# Shaping a minibinder against a phage XkdN-like protein

An isoleucine near the start of a helix was the most distinctive residue of this site, with side chains from a loop and several strands of the binder gathered around it. It belonged to the target, a phage XkdN-like protein from an unclassified Pelotomaculum.

Target sequence, possibly a single domain: MEDITLSTGKIVTPREKKGQHHFIERRLLATCMSEGGQNIGGIMSTVTIQTVVGVAAVNGEKMDVPEGLAGVLELMSEFTYDEWNELETKIVA

Starting minibinder, 94 residues: RLARLRRYAEAYERLFREAVRIAADYAKEEYGEVYTLETSITEEKDGDLSTVTLTFIVTGPDQTATEVRTYSADDDDPPGALTVDVSIVIVPNN

Predicted complex (target, then binder):
């Protein structure tokens, strides 16, 4: 998979996902859909979770696979709102 | 410009549909909650502005979420230009 260059110049290296990455995605989704009874927000977060797990590096700096929601938010904090929306759109294409 | 924008929207729709199917299966198995998804893609050109709108409607037991993703590009922009706007509204199913 080739690097993604965002309009701001930020360069994102996609991760070649294997079985463990898909397992981690499901575990993160389960955390978003916990026993709060209102799971629609978790369902709407599915692509965001997959995008976060799919980021291997940002401007050449290696990014670990998030271990929980705190890690998801920390990785997302590397991007502005517009950068994130662009990334989600381009990484799936 | 519309063809490129539509390709982005279709790629996202494919991923979102599969992701929602997995999440909805999980919600049914673990909580007995049923979620359904409706999608649509529309195209519009207004003068120099090309717009593709991707809409998701996810209906659950107590709430409905509507996500609207708007992909746009102006004829005067560089060939790879893309603007993405995302709106998510969640309302009760009264």
């Amino acid at each position: 998979m080739e690097d993604i260059t965002l309009s701001t110049g930020k360069i994102v290296t996609p991760r070649e996902k294997k079985g463990q990455h898909h397992f981690i995605e499901r575990r993160l989704l389960a955390t978003c859909m916990s026993e709060g009874g209102q799971n629609i927000g978790g369902i709407m977060s599915t692509v965001t979770i997959q995008t976060v797990v799919g980021v291997a590096a940002v401007n050449g700096e290696k990014m670990d696979v998030p271990e929980g929601l705190a890690g998801v938010l920390e990785l997302m904090s590397e991007f502005t709102y517009d950068e994130w929306n662009e990334l989600e759109t381009k990484i799936v294409a | 410009r519309l063809a490129r924008l539509r390709r982005y929207a279709e790629a996202y729709e494919r991923l979102f549909r599969e992701a929602v199917r997995i999440a909805a299966d999980y919600a049914k198995e673990e909580y007995g909650e049923v979620y359904t998804l409706e999608t649509s893609i529309t195209e519009e050109k207004d003068g120099d502005l090309s717009t593709v709108t991707l809409t998701f409607i996810v209906t659950g037991p107590d709430q409905t979420a509507t996500e609207v993703r708007t992909y746009s590009a102006d004829d005067d922009d560089p060939p790879g230009a893309l603007t993405v706007d995302v709106s998510i509204v969640i309302v009760p199913n009264n």

That isoleucine, target I40, shared its helix with I43, M44 and V47. The binder's first helix lay against this helix and the target's C-terminal stretch, while its strands reached both I40 and the polar residues N85, E88 and T89.

All structures and binding outcomes here came from computation, not experiment. Each trial edited the baseline, meaning the best design up to that point, and was compared with it.

## Trial 1: V58N and G60Y

V58N with G60Y was predicted to impair binding severely. Binder V58, in strand 2, had rested against target I40 and M44, while loop residue G60 grazed I40. The variant could not be placed reliably. A polar amide beside hydrophobic residues, or a large ring replacing glycine, could have been responsible.

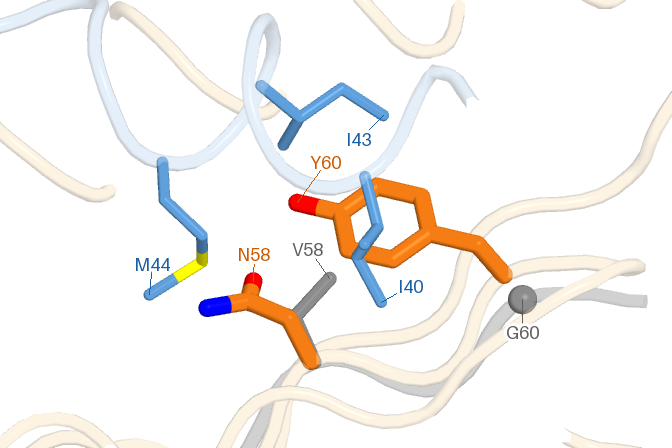
V58N and G60Y laid onto the earlier pose, with old side chains gray, new ones orange, and target I40, I43 and M44 blue. These views use one predicted model apiece and draw its polar contacts as dashes; the description keeps to bonds found in a majority of the models.

## Trial 2: Y8L

Y8L was expected to reduce affinity greatly. In helix 1, binder Y8 had lain against target T89, K90 and A93, and with leucine no dependable binding arrangement emerged. Hydrophobicity alone apparently could not replace tyrosine's flat ring and polar tip.

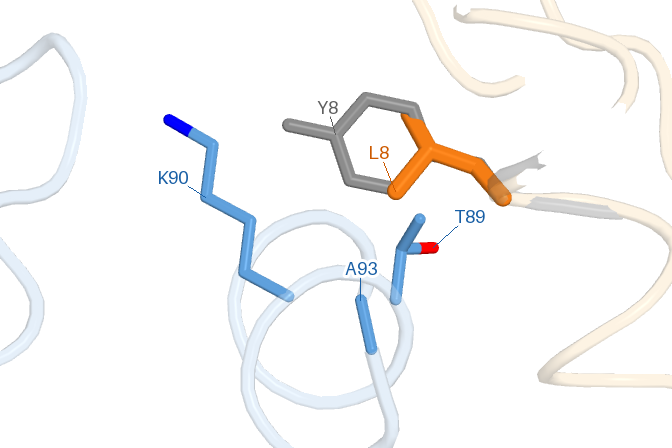
Y8L overlaid on the earlier pose beside target T89, K90 and A93.

## Trial 3: Y31H and V58W

The pair Y31H and V58W underperformed badly in silico. Binder Y31, in helix 1, had touched target M33 and N39 and hydrogen-bonded to the M33 backbone. Tryptophan may have been too bulky for the place V58 occupied against target I40 and M44, but the variant's position was too uncertain to show this.

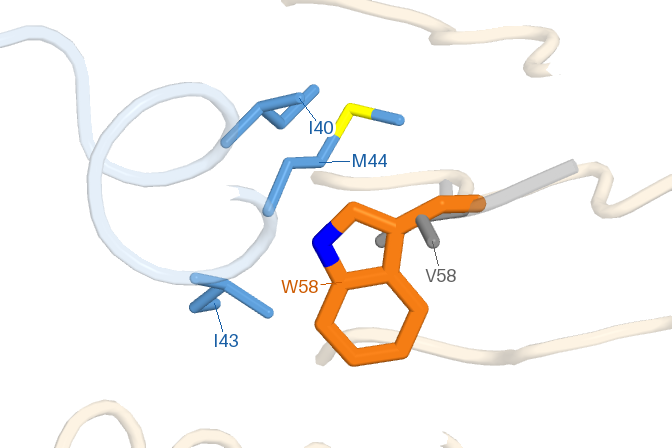
V58W with target I40, I43 and M44.

## Trial 4: Y31L and V84S

With Y31L and V84S, the binder was predicted to bind more weakly. L31 lost the tyrosine's contacts with target M33 and only brushed N39. In strand 4, binder V84 had fitted against target N85 and T89, which serine scarcely reached. Binder R69 also lost its hydrogen bond to target T89. Either smaller side chain could have loosened the fit.

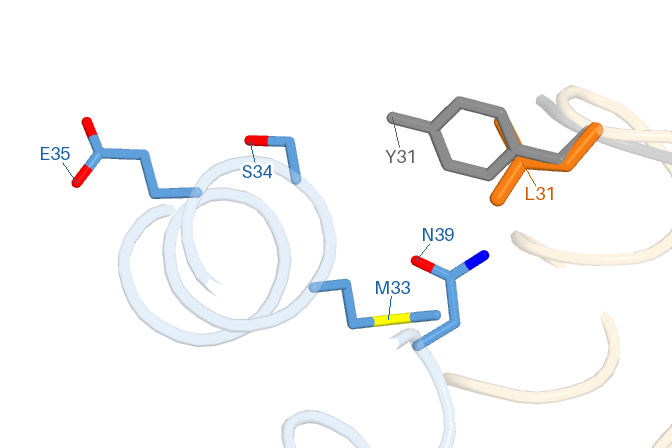
Y31L with target M33, S34, E35 and N39.

## Trial 5: L15E and L82S

Together, L15E and L82S were expected to reduce affinity. Binder L15, in helix 1, had met target V47, Q50 and V92, whereas glutamate kept only V92. Binder loop residue L82 had leaned on target K90, and serine found no lasting partner. Both edits removed nonpolar contact, so their effects could not be separated.

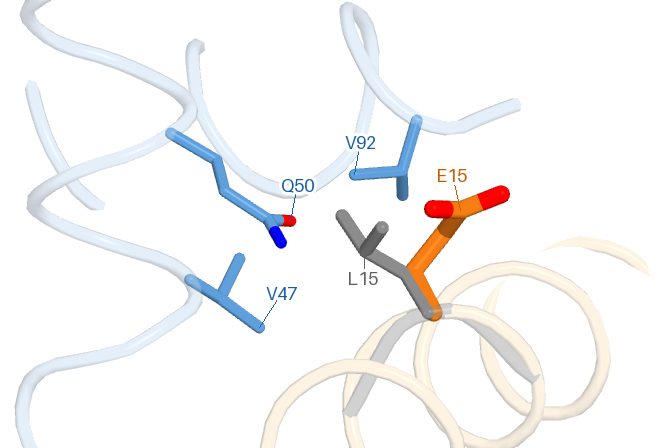
L15E with target V47, Q50 and V92.

## Trial 6: Y12E and Y31D

Y12E with Y31D was predicted to impair binding sharply. In helix 1, binder Y12 had contacted target V47, E88 and V92, and Y31 had contacted M33 and N39. No trustworthy complex emerged once both rings became acids. Glutamate at position 12 may have sacrificed packing while also repelling target E88.

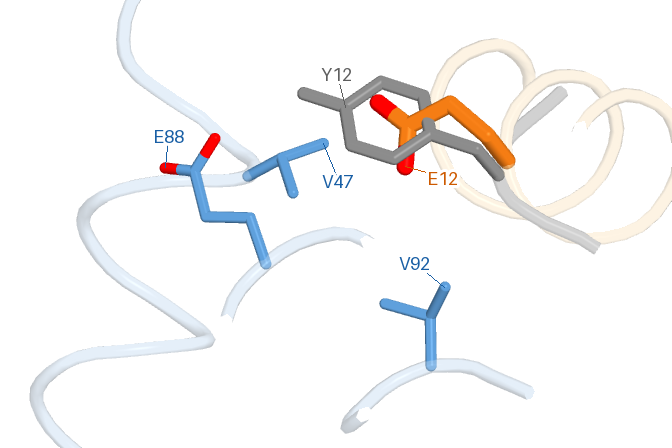
Y12E superimposed on the earlier pose near target V47, E88 and V92.

## Trial 7: A11F and A19E

The variant carrying A11F and A19E was predicted to bind far more weakly. Both alanines lay in binder helix 1, A11 against target V92 and A93, and A19 against T46. The replacements' contacts could not be established. Alanine often fits where helices approach closely, so either larger residue might have forced them apart.

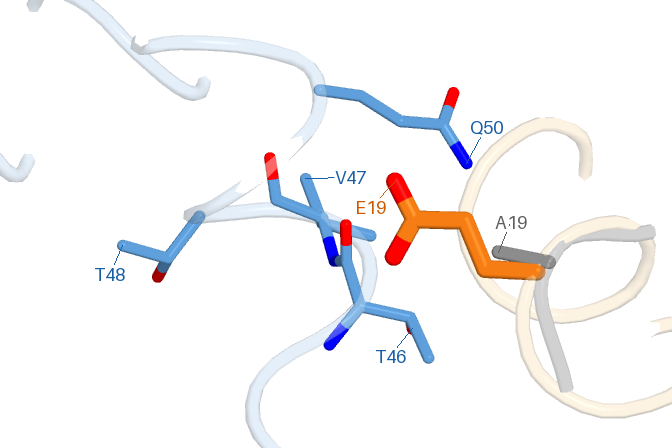
A19E laid onto the earlier pose with target T46, V47, T48 and Q50.

## Trial 8: A19G

A19G underperformed the baseline in silico. Without its methyl group, binder position 19 hardly reached target T46. Along the same helix, Y8 lost target K90 and A11 lost V92, although I22 gained R26 and Y12 formed a hydrogen bond to E88. The helix seemed to have settled less favorably in this sequence.

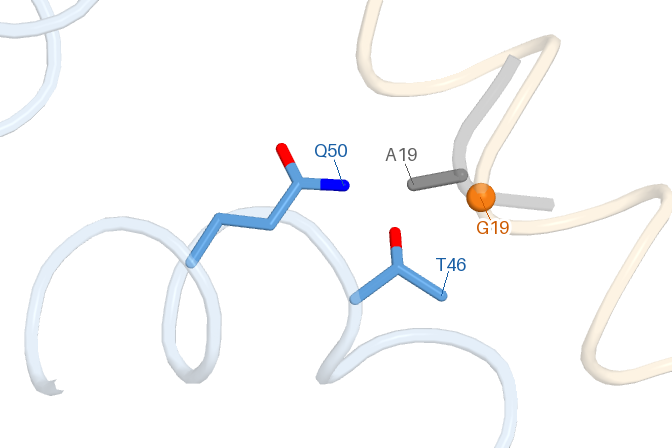
A19G with target T46 and Q50.

## Trial 9: Y35L

Y35L was expected to reduce affinity by a wide margin. From a binder loop, Y35 had covered target N39, I40 and I43, but leucine merely skimmed Q38 and I43. Binder Y12, V20 and A23 also lost contacts, suggesting that the ring helped seat the wider interface.

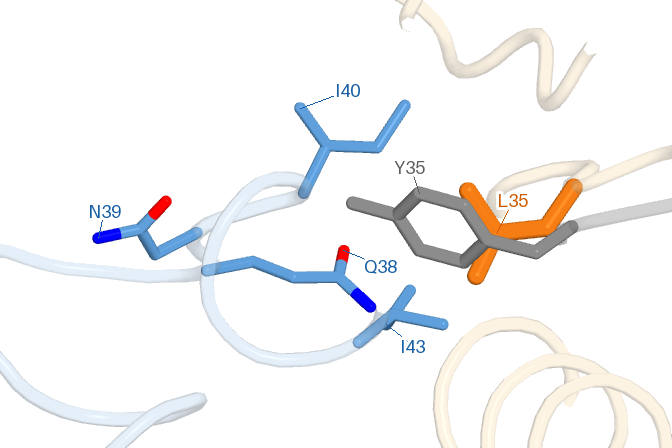
Y35L with target Q38, N39, I40 and I43.

## Trial 10: R69L

R69L was predicted to impair binding drastically. Binder R69, in strand 3, had formed a salt bridge with target E88 and a hydrogen bond with T89. A leucine side chain could supply neither, which plausibly explained why the variant found no convincing placement.

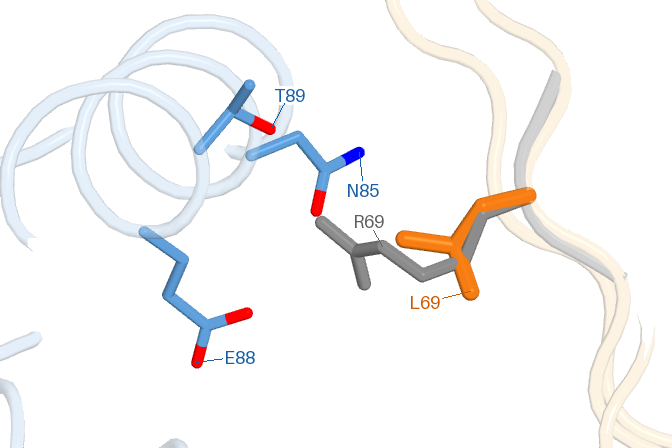
R69L overlaid on the earlier pose beside target N85, E88 and T89.

## Trial 11: Y12E and E33F

In silico, Y12E with E33F underperformed heavily. The edits removed the binder's ring against target V47, E88 and V92, along with the loop glutamate that hydrogen-bonded to target N39. The new arrangement was unresolved. Y12E had now appeared in two large losses, which cast suspicion on it without isolating it.

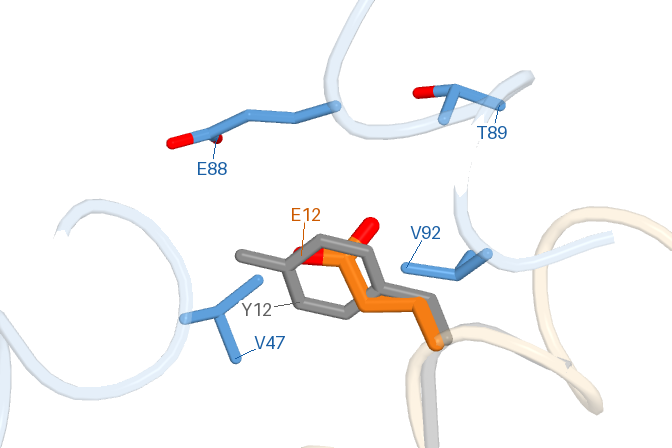
Y12E on the earlier pose with target V47, E88, T89 and V92.

## Trial 12: Y35K

The Y35K variant was predicted to bind much more weakly. A flexible, charged chain replaced the binder's ring over target N39, I40 and I43, and no reliable complex remained. Taken with Y35L, this suggested that the patch preferred a broad aromatic face.

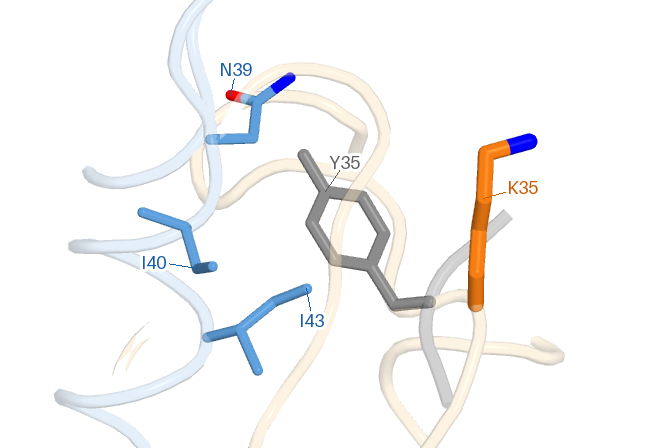
Y35K superimposed on the earlier pose near target N39, I40 and I43.

## Trial 13: Q63M and R69M

Q63M and R69M together were expected to reduce affinity steeply. Binder Q63, in strand 3, had hydrogen-bonded to target Q38 and touched I40. Where the methionines would sit was uncertain. As with R69L, losing the charge opposite target E88 offered a likely explanation, though Q63M may have contributed.

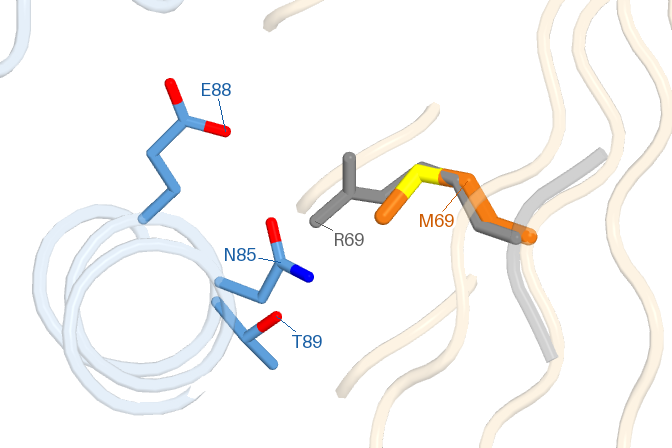
R69M laid onto the earlier pose with target N85, E88 and T89.

## Trial 14: Y26M

Y26M was predicted to improve binding, and it was carried forward. In binder helix 1, tyrosine had contacted target A30 and M33, whereas methionine met L29 and A30. Its flexible nonpolar chain may have followed this surface better. Binder Y31 lost its hydrogen bond to the target M33 backbone, so that bond appeared dispensable.

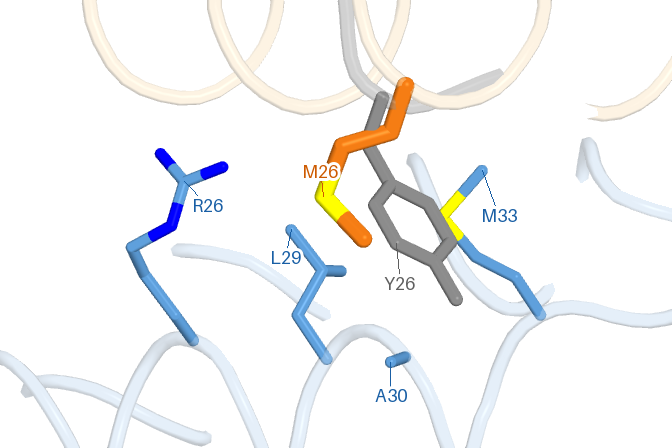
Binder Y26M with target R26, L29, A30 and M33.

## Trial 15: L15E and Y35F

L15E with Y35F outperformed the baseline in silico, and both edits were kept. Binder F35 preserved the tyrosine's contacts with target N39, I40 and I43, consistent with the ring mattering more than the hydroxyl. Binder E15 again gave up target V47 and Q50 while retaining V92. The contacts did not explain the gain, and neither edit was tested alone.

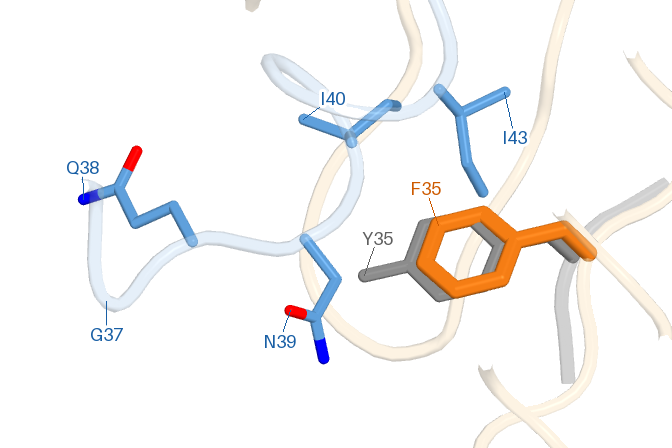
Y35F with target G37, Q38, N39, I40 and I43.

## Trial 16: Y8W

With Y8W, the design was predicted to bind far more weakly. Binder Y8 had fitted against target T89, K90 and A93, but tryptophan left the complex ill-defined. Since both a smaller aliphatic residue and a larger aromatic one fared poorly, tyrosine's particular shape or its hydroxyl probably mattered.

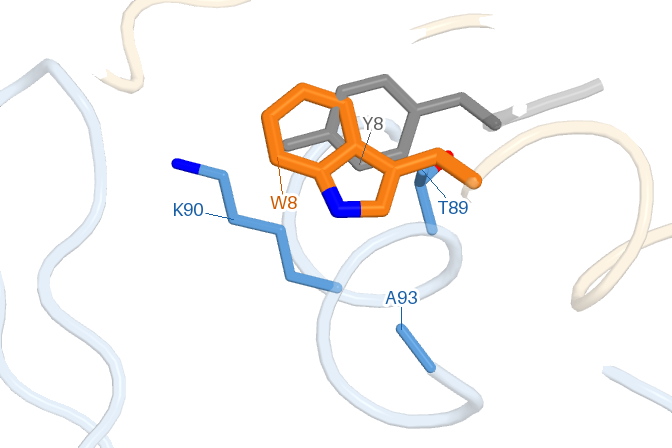
Y8W with target T89, K90 and A93.

## Trial 17: E15R and A19G

E15R with A19G was expected to enhance affinity greatly, and the pair entered the baseline. Binder R15 kept the contact with target V92 and hydrogen-bonded through its own backbone to Q50. G19 traded alanine's packing against target T46 for glancing contact with L29, T46 and Q50. Meanwhile, binder F16, I22 and A23 gained target T46, R26 and M33, respectively.

Glycine may have let the helix settle closer. Yet A19G alone had hurt the starting design, so any benefit would have depended on arginine or the other retained edits.

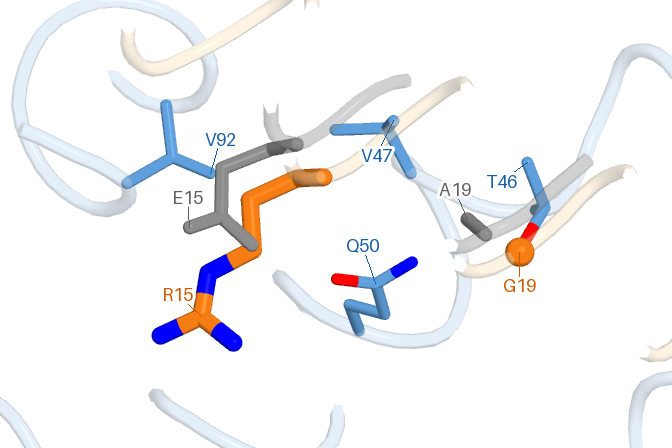
E15R and A19G with target T46, V47, Q50 and V92.

## Trial 18: A11D and Y31H

A11D with Y31H left predicted binding about the same, and neither was kept. Binder D11 lost alanine's contacts with target V92 and A93, and H31 only grazed N39, where tyrosine had rested. Binder R15 left target V92 for V47 and hydrogen-bonded to the backbones of E88 and I91, perhaps offsetting the losses.

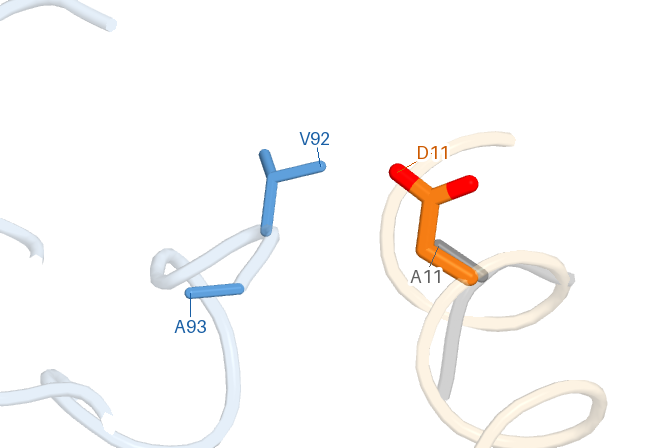
A11D with target V92 and A93.

## Trial 19: Q63E and I90T

Q63E with I90T roughly matched the baseline in silico and was not adopted. Binder E63 lay against target I40 as glutamine had, while T90, in strand 4, touched I40 more lightly than isoleucine had. This side of the cluster seemed to tolerate added polarity.

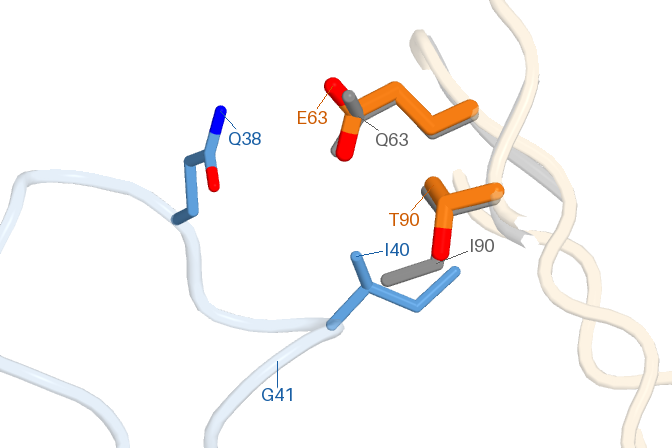
Q63E and I90T with target Q38, I40 and G41.

## The final design: L15R, A19G, Y26M and Y35F

The overall best came from trial 17, with position 15 having reached arginine by way of glutamate. Its interface was modelled with confidence, and it was predicted to bind far more tightly than the starting design.

Final sequence: RLARLRRYAEAYERRFREGVRIAADMAKEEYGEVFTLETSITEEKDGDLSTVTLTFIVTGPDQTATEVRTYSADDDDPPGALTVDVSIVIVPNN

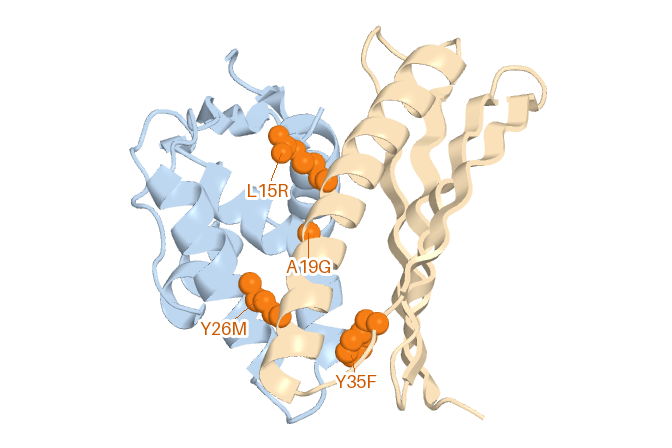
The whole final complex, with the target pale blue, the binder pale orange, and side chains that differ from the start as orange spheres.

## What this target wanted from a binder

The predictions favored aromatic residues at binder positions 8, 12 and 35: tyrosine against target T89, K90 and A93, another tyrosine against V47, E88 and V92, and phenylalanine or tyrosine over N39, I40 and I43. They also favored arginine at 69 opposite target E88, and flexible, nonpolar methionine at 26 near A30. Compact, hydrophobic V58 appeared to suit target I40 and M44, though the evidence for binder positions 12 and 58 came only from paired edits.

In the middle of binder helix 1, the best predicted combination was arginine at 15 with glycine at 19. Binder positions 11, 31, 63 and 90 tolerated the polar pairs tried on that improved design.

The changes to avoid, by these predictions, were leucine or tryptophan at binder position 8, loss of the ring at 35, and loss of the positive charge at 69. Less directly, they argued against glutamate at 12 or 19, polar or bulky residues at 58, and serine at 82 or 84.